# Reshaping a nanobody against an HrcA winged-helix protein

The target is a protein from Vulcanisaeta, annotated as containing the winged helix-turn-helix DNA-binding domain of the transcription repressor HrcA. The sequence used may be just one domain of it.

Target sequence: MESSYDSRIRSIMQALHSLAAIDRERAIKLEDLARIVGMGVDDVKNVINKLKTLGYVNVTNDSVHLTSTAIIKLSSIYC

The site lies mainly on helices near the start, middle and end of this chain. The binder is a nanobody of 116 residues, numbered sequentially rather than by an antibody scheme.

Starting nanobody: EVKLVESGGGLVQPGGSLRLSCAASGSIIDFLSMGWYRQTPGKQRDLVADINIVGEINYGDSVKGRFTISRDNTKNTVYLQMNSLKPEDTAVYYCYGSDFGGREYWGQGTQVTVSS

A model of the two together, with the target as the first chain:
């Protein structure tokens, strides 16, 4: 059974991939991402910080995009 | 094709220990969650333990304090250290994983038998 935390990670990663947030130019503001996935901004920040530490995302000026490594690993899963 | 392969099962006396391992082979994907379920004949698979990529752990009530799950994200490998084994722990133990897209993957299972 999927945990609530797993569901939030999955929603965020799927949204970033679907929106083509793949570099700094295409990065998504955390407030916009929160609205898109239906989460509070602080909850999104918490998850994003953990994903940043794991190397899945980069964060700049309250915006987030997938790392090159994450794009490669996710491409076969989401497409 | 992703395949989960269990190892470490076997026959052990009550009070003994076993360590199960499960590794992904084939195309390398990241698992959001990995873990172990067990099943005895005629019963549903029950959660033994799971651990997600950020280290959140859940244990089944009957194994808390005796079993320890751990994960090596760099190897896509999950481990289950089973201590103080009891006859009621006898079951087929299945490795499972879920990816970031929500697909579930199951191993073929490994038999653990706790008997005198």
């Amino acid at each position: 059974m999927e945990s609530s935390y797993d569901s939030r990670i999955r929603s965020i990663m799927q949204a970033l991939h679907s929106l083509a947030a793949i570099d700094r130019e295409r990065a998504i503001k955390l407030e916009d991402l929160a609205r898109i996935v239906g989460m509070g901004v602080d909850d999104v920040k918490n998850v994003i910080n953990k994903l940043k530490t794991l190397g899945y995302v980069n964060v700049t000026n309250d915006s987030v995009h997938l790392t090159s490594t994450a794009i490669i690993k996710l491409s076969s899963i989401y497409c | 094709e992703v395949k989960l392969v269990e190892s470490g099962g076997g026959l052990v006396q009550p009070g003994g220990s076993l360590r199960l391992s499960c590794a992904a082979s084939g195309s390398i994907i990241d698992f959001l969650s990995m873990g172990w379920y067990r099943q005895t004949p005629g019963k549903q698979r029950d959660l033994v333990a799971d651990i997600n990529i950020v280290g959140e752990i859940n244990y089944g009530d009957s194994v808390k304090g005796r079993f320890t799950i751990s994960r090596d994200n760099t190897k896509n490998t999950v481990y289950l250290q089973m201590n103080s084994l009891k006859p009621e722990d006898t079951a087929v133990y299945y490795c499972y994983g879920s990816d970031f897209g929500g697909r579930e993957y199951w191993g073929q299972g490994t038999q653990v038998t706790v008997s005198s």

All structures and binding effects here are computed predictions, not measurements. Each variant is made from, and compared with, the best design so far, called the baseline.

In the starting model, the nanobody's L32 and F100 rest against the target's first helix, which includes I9 and R10. Its I53 and V54 lie beside the middle helix, and its N52 hydrogen-bonds to target D6.

## 1. D30E

D30E, in CDR1, leaves the nanobody about as likely to bind, by the model. The aspartate forms a salt bridge with target K73 and a hydrogen bond to target Y56. The longer glutamate keeps the bridge but only packs against Y56, suggesting that the hydrogen bond is dispensable. D30 stays.

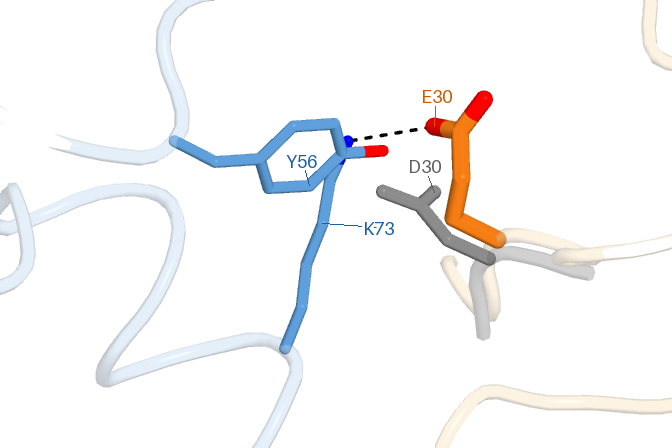
D30E beside target Y56 and K73, with the old side chain gray, the new one orange and target residues blue. Throughout, dashed lines are the polar contacts of just the one model drawn; the description keeps to bonds found in a majority of the models.

## 2. N58R

With N58R, in CDR2, the model finds binding more likely. The asparagine has no lasting contact with the target, whereas arginine hydrogen-bonds to the backbone of target M1 and lies against S3. Its length probably brings the target's N-terminus within reach. This variant becomes the baseline.

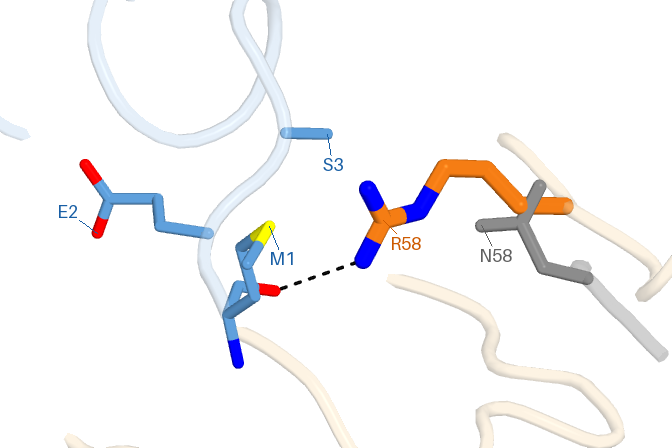
N58R with target M1, E2 and S3.

## 3. I28P

The CDR1 mutation I28P makes the nanobody less likely to bind, by the model. Neither side chain steadily touches the target, but proline restricts the backbone and may reshape the loop. Binder F31 gains packing on target M13, Y56 and K73. Meanwhile, binder D30 loses its Y56 hydrogen bond and K73 packing, and binder L32 leaves target D6. I28 is retained.

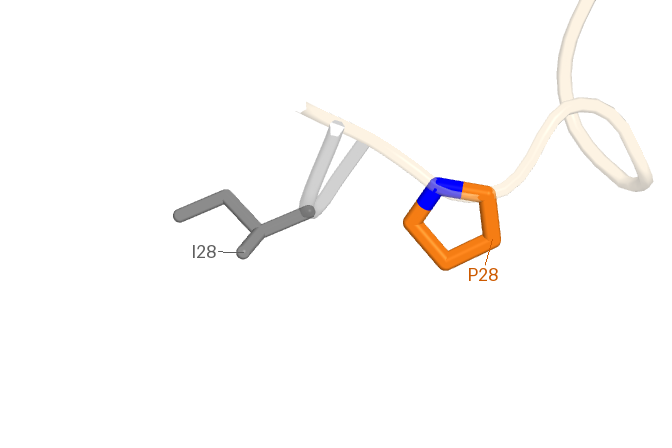
I28P, with the old binder overlaid on the new pose.

## 4. E104M

Predicted binding is essentially unchanged by E104M, in CDR3. Neither glutamate nor methionine holds a contact with the target, so trading charge for a nonpolar chain seems to matter little here. The baseline stands.

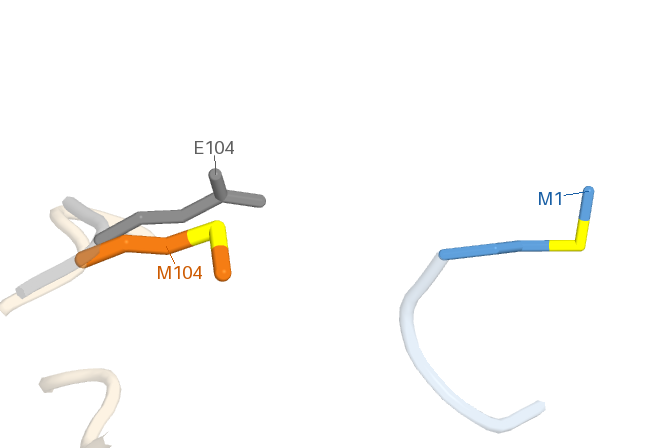
E104M with target M1.

## 5. I28P/V54F

Combining I28P with V54F in CDR2 gives a nanobody far less likely to bind, by the model. The valine packs against target Y5, I9 and K50, but the variant has no reliable pose from which to read new contacts. Neither mutation can be blamed alone, and the pair is dropped.

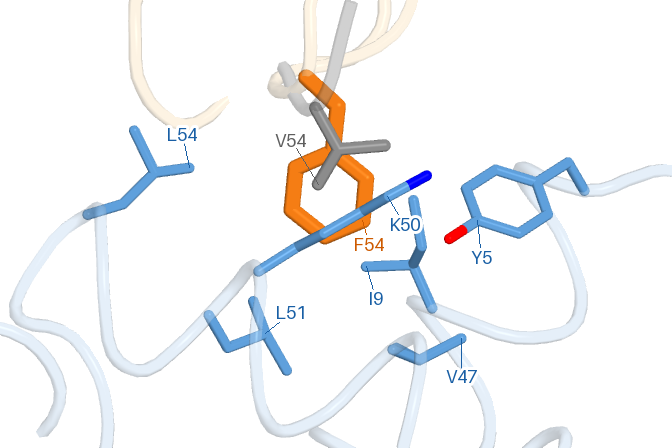
V54F with target Y5, I9, V47, K50, L51 and L54.

## 6. V54F/I57T

The model rates V54F/I57T, both in CDR2, more likely to bind. Phenylalanine gives up the valine's contact with target Y5, keeps I9 and K50, and extends to V47, L51 and L54. A large nonpolar ring plausibly suits this mostly hydrophobic patch. Binder E56 also gains a salt bridge with target K50.

Position 57 makes no steady contact before or after, though this variant alone cannot divide the credit. Both mutations enter the baseline.

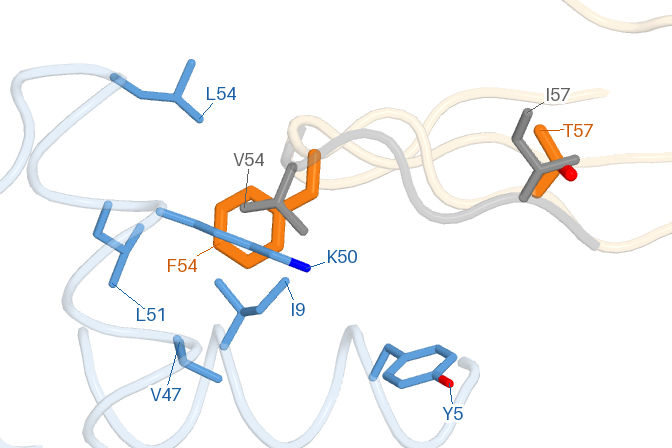
V54F and I57T with target Y5, I9, V47, K50, L51 and L54.

## 7. D30Q

D30Q lowers the modelled likelihood of binding. Glutamine packs against target Y56 but loses the hydrogen bond to it and all contact with K73. Since the similarly sized glutamate was tolerated, the likely cost is losing the salt bridge with nothing in its place. The baseline keeps D30.

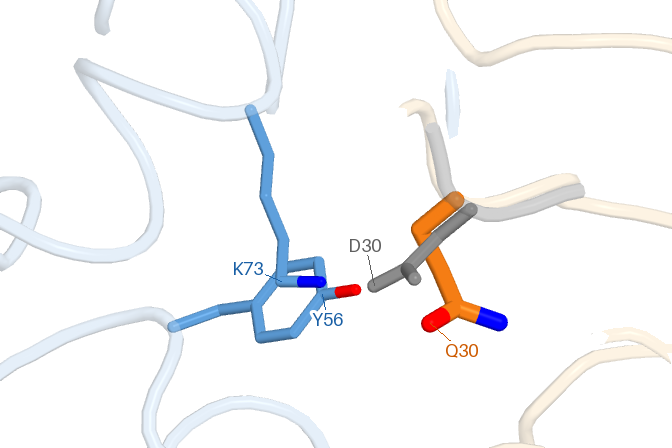
D30Q with target Y56 and K73.

## 8. F54L/R58Y

A nanobody carrying F54L/R58Y is less likely to bind, by the model. Leucine still meets target I9 and K50 but no longer V47, L51 or L54. Tyrosine loses the arginine's hold on target M1 and S3, and binder D50 now sits near the similarly charged target D6. Any of these could contribute, and neither mutation is kept.

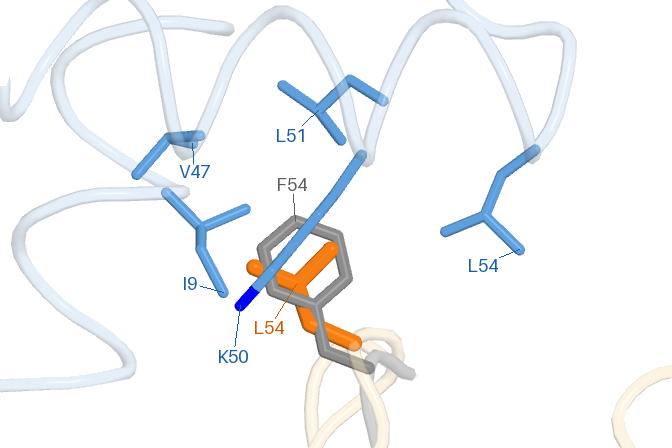
F54L with target I9, V47, K50, L51 and L54.

## 9. F54V

The reversion F54V makes binding less likely in the model. Valine returns to target Y5, I9 and K50, leaving V47, L51 and L54 behind. Because T57 is still present, this comparison isolates the benefit of phenylalanine, which probably comes from filling more of the patch. F54 stays.

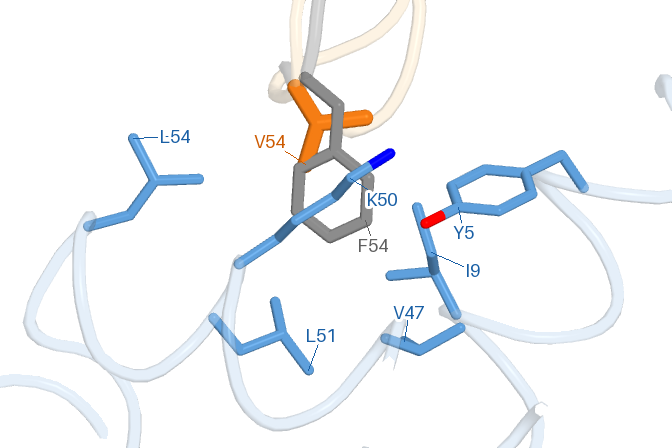
F54V with target Y5, I9, V47, K50, L51 and L54.

## 10. D30T/G102A

For D30T with G102A in CDR3, the predicted chance of binding falls. Threonine only grazes target Y56 and K73, and the salt bridge is gone. Alanine packs against target R10, which glycine hardly reaches. The loss at position 30 may outweigh that gain, but the effects are not separated. The baseline is unchanged.

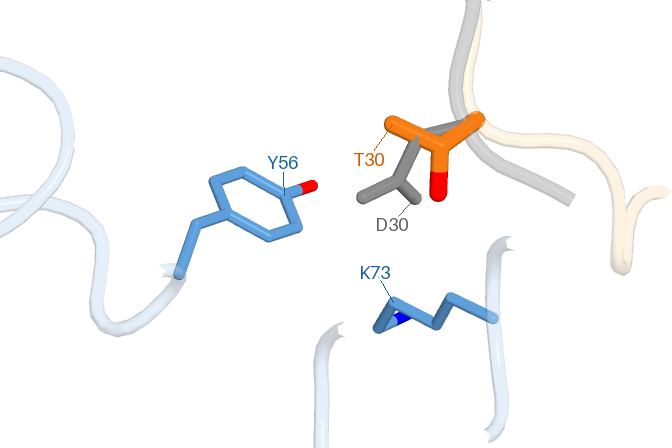
D30T with target Y56 and K73.

## 11. N52K

N52K, in CDR2, leaves the nanobody much less likely to bind, by the model. Lysine replaces the asparagine's hydrogen bond to target D6 with packing and a salt bridge, which sounds attractive. Yet its neighbors are disturbed: binder F54 trades target V47 for Y5, binder E56 leaves Y5, and binder R58 leaves S3. The long side chain may not fit without displacing the loop. N52 remains.

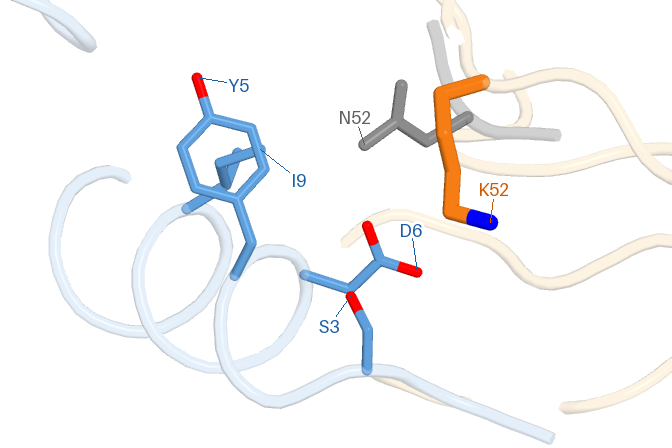
N52K with target S3, Y5, D6 and I9.

## 12. D30G/L32N

The model judges the CDR1 pair D30G/L32N far less likely to bind. Glycine scarcely touches target K73 and cannot form the salt bridge. Leucine packs on target D6, I9 and R10; asparagine keeps I9 and instead hydrogen-bonds to E2 and the D6 backbone.

Binder D99 and F100 also lose their backbone hydrogen bonds to target R10. The new polar contacts apparently cannot offset these combined losses, and the pair is discarded.

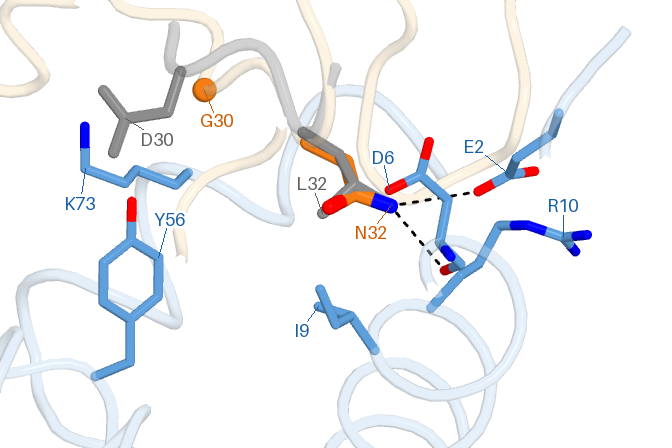
D30G and L32N with target E2, D6, I9, R10, Y56 and K73.

## 13. F54Q

Binding becomes less likely with F54Q, according to the model. Glutamine packs on target I9 and K50 and hydrogen-bonds to the V47 backbone, but lacks the ring's packing on V47, L51 and L54. Binder E56 also loses its salt bridge with K50. A polar bond seems a poor substitute for hydrophobic coverage here, and F54 is kept.

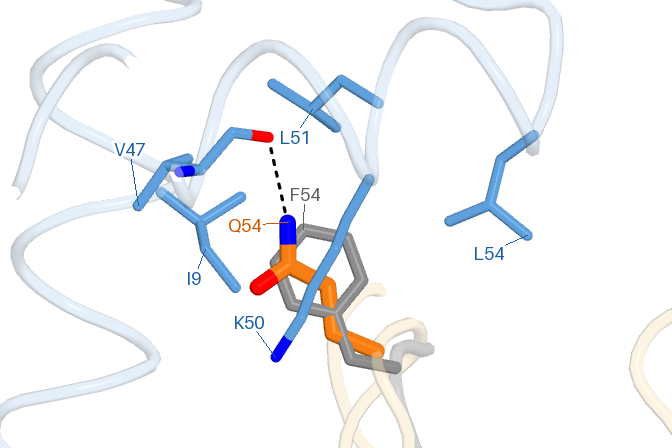
F54Q with target I9, V47, K50, L51 and L54.

## 14. D30P

By the model, D30P is about as likely to bind as the baseline. Proline gives up the target K73 salt bridge and Y56 hydrogen bond, but packs against K73, L74 and I77. Binder N52 and F54 add packing on target D6 and Y5, respectively. Nonpolar contact can apparently stand in for the charge pair. With no clear gain, D30 stays.

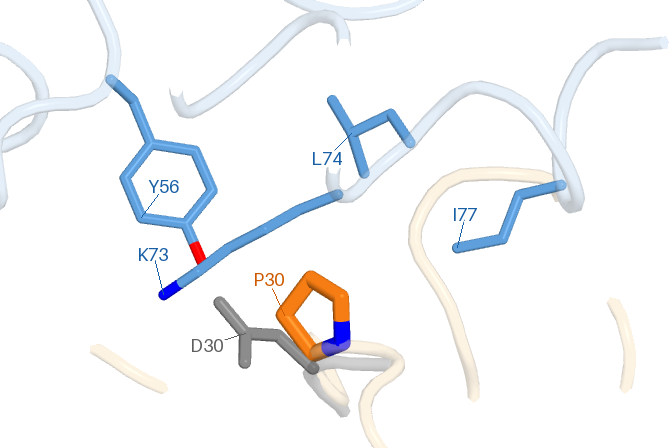
D30P with target Y56, K73, L74 and I77.

## 15. I28P

On the current baseline, I28P makes the nanobody more likely to bind, by the model. Proline itself only brushes target K73, but the pose shifts. Binder F31 gains a backbone hydrogen bond to target Y5 and packing on M13 and Y56. Binder D30 loses its Y56 hydrogen bond, and binder L32 leaves target D6 and I9.

The same mutation hurt in variants 3 and 5, so its effect appears to depend on the surrounding sequence. Variant 5 differs from this one only in lacking T57, and the contacts do not explain that reversal. P28 joins the baseline.

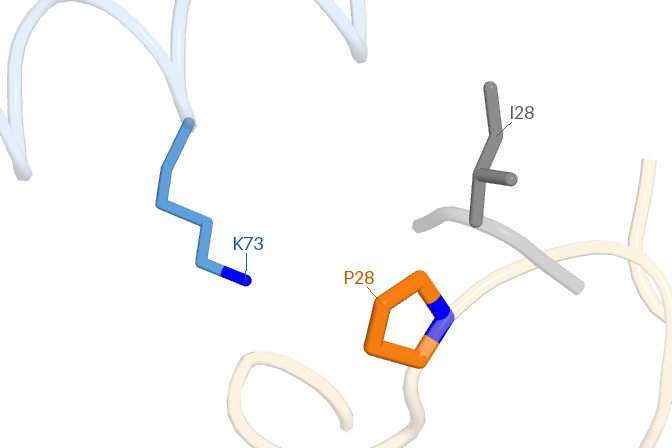
I28P with target K73, the old binder overlaid on the new pose.

## 16. F100D

F100D, in CDR3, sharply reduces the predicted likelihood of binding. Phenylalanine packs against target Y5, R10, M13, Q14, L74 and I77, with a backbone hydrogen bond to R10. With aspartate, the model finds no dependable pose. A small charged group is probably ill suited to this largely nonpolar surface, even with R10 nearby. F100 is retained.

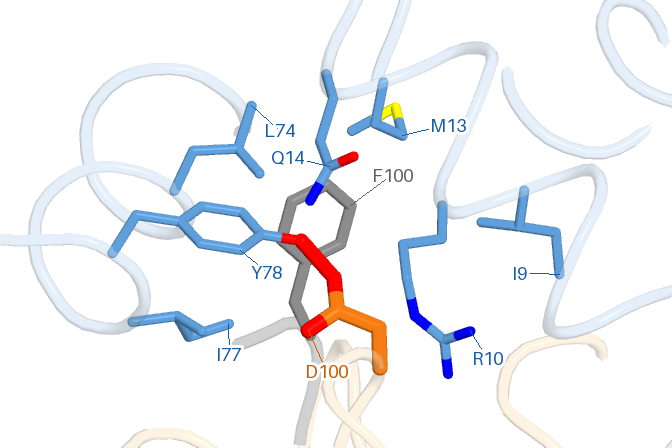
F100D with target I9, R10, M13, Q14, L74, I77 and Y78.

## 17. F31V/F100Y

With F31V in CDR1 and F100Y in CDR3, the nanobody is far less likely to bind, by the model. Valine keeps target Y56, K73 and I77 but loses M13, L74 and the backbone hydrogen bond to Y5. Tyrosine gains target H17 and Y78 and hydrogen-bonds to H17 and Q14, while losing I77 and the R10 backbone bond.

Binder D30 gains a backbone hydrogen bond to target Y56, but binder N52 loses its bond to D6. The smaller residue at 31, the hydroxyl at 100, or both may be responsible. Neither is kept.

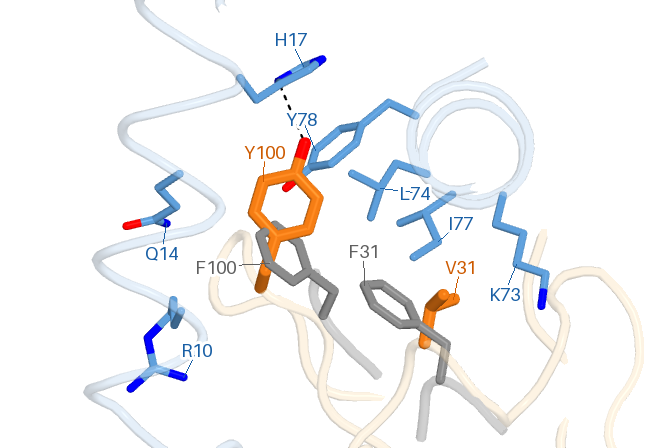
F31V and F100Y with target R10, Q14, H17, K73, L74, I77 and Y78.

## 18. S98V/R103K

The CDR3 pair S98V/R103K raises the modelled likelihood of binding. Serine only skims target S4 and Y5, whereas valine packs against S4. Arginine's faint contact with target I77 disappears with lysine.

In the framework, binder Y37 now packs on target S3 and hydrogen-bonds to its backbone, and binder L47 meets target M1. A better seated target N-terminus may explain the gain, although neither mutation is tested alone. Both are carried forward.

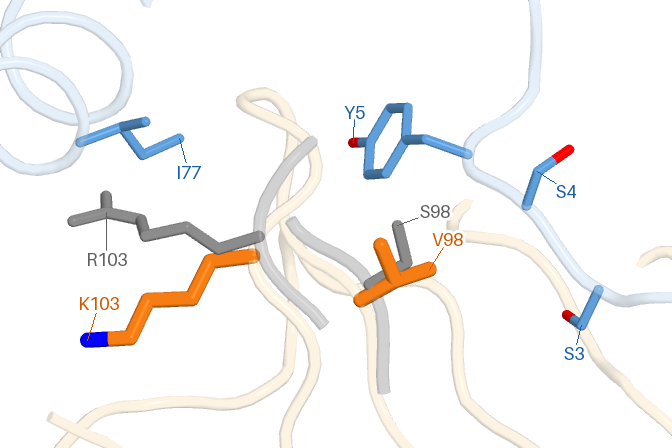
S98V and R103K with target S3, S4, Y5 and I77.

## The resulting design

The best design is variant 18, carrying I28P/V54F/I57T/N58R/S98V/R103K. The model finds it far more likely to bind than the starting nanobody and is confident in its interface.

Final nanobody: EVKLVESGGGLVQPGGSLRLSCAASGSPIDFLSMGWYRQTPGKQRDLVADINIFGETRYGDSVKGRFTISRDNTKNTVYLQMNSLKPEDTAVYYCYGVDFGGKEYWGQGTQVTVSS

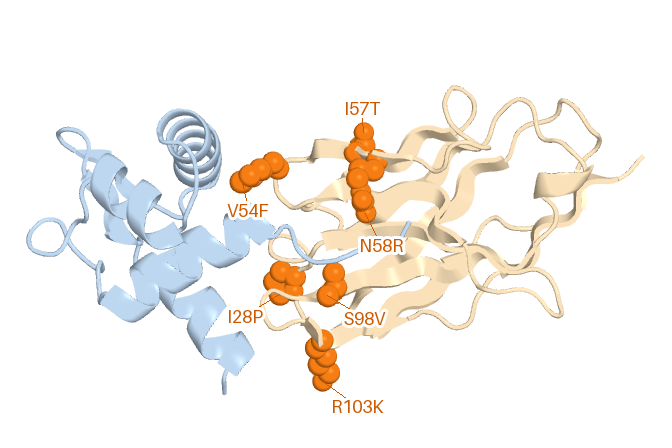
The final complex, with the target pale blue, the binder pale orange and side chains that differ from the start as orange spheres.

## What this target wants

The predictions favor large nonpolar rings at the heart of the interface. Binder F54 covers target I9, V47, K50, L51 and L54, while binder F31 and F100 share the surface around target M13, L74 and I77. Support is clearest at 54, where valine and glutamine each fare worse, and at 100, where aspartate does. F31 is changed only as part of a pair.

Around this core, the model favors a compact asparagine at binder 52 facing target D6, and arginine at 58 reaching the target's N-terminus. Framework residues and V98 also contact that terminus. Binder 30 should engage target K73, through either an acidic side chain or proline-like packing. Proline at 28 helps only with F54 and T57 both present.

The predictions argue against shrinking the rings, placing polar side chains on the hydrophobic patches, putting lysine at 52, or leaving position 30 without a hold on K73. A new hydrogen bond or salt bridge is no assurance of better predicted binding when it comes at the cost of the surrounding packing.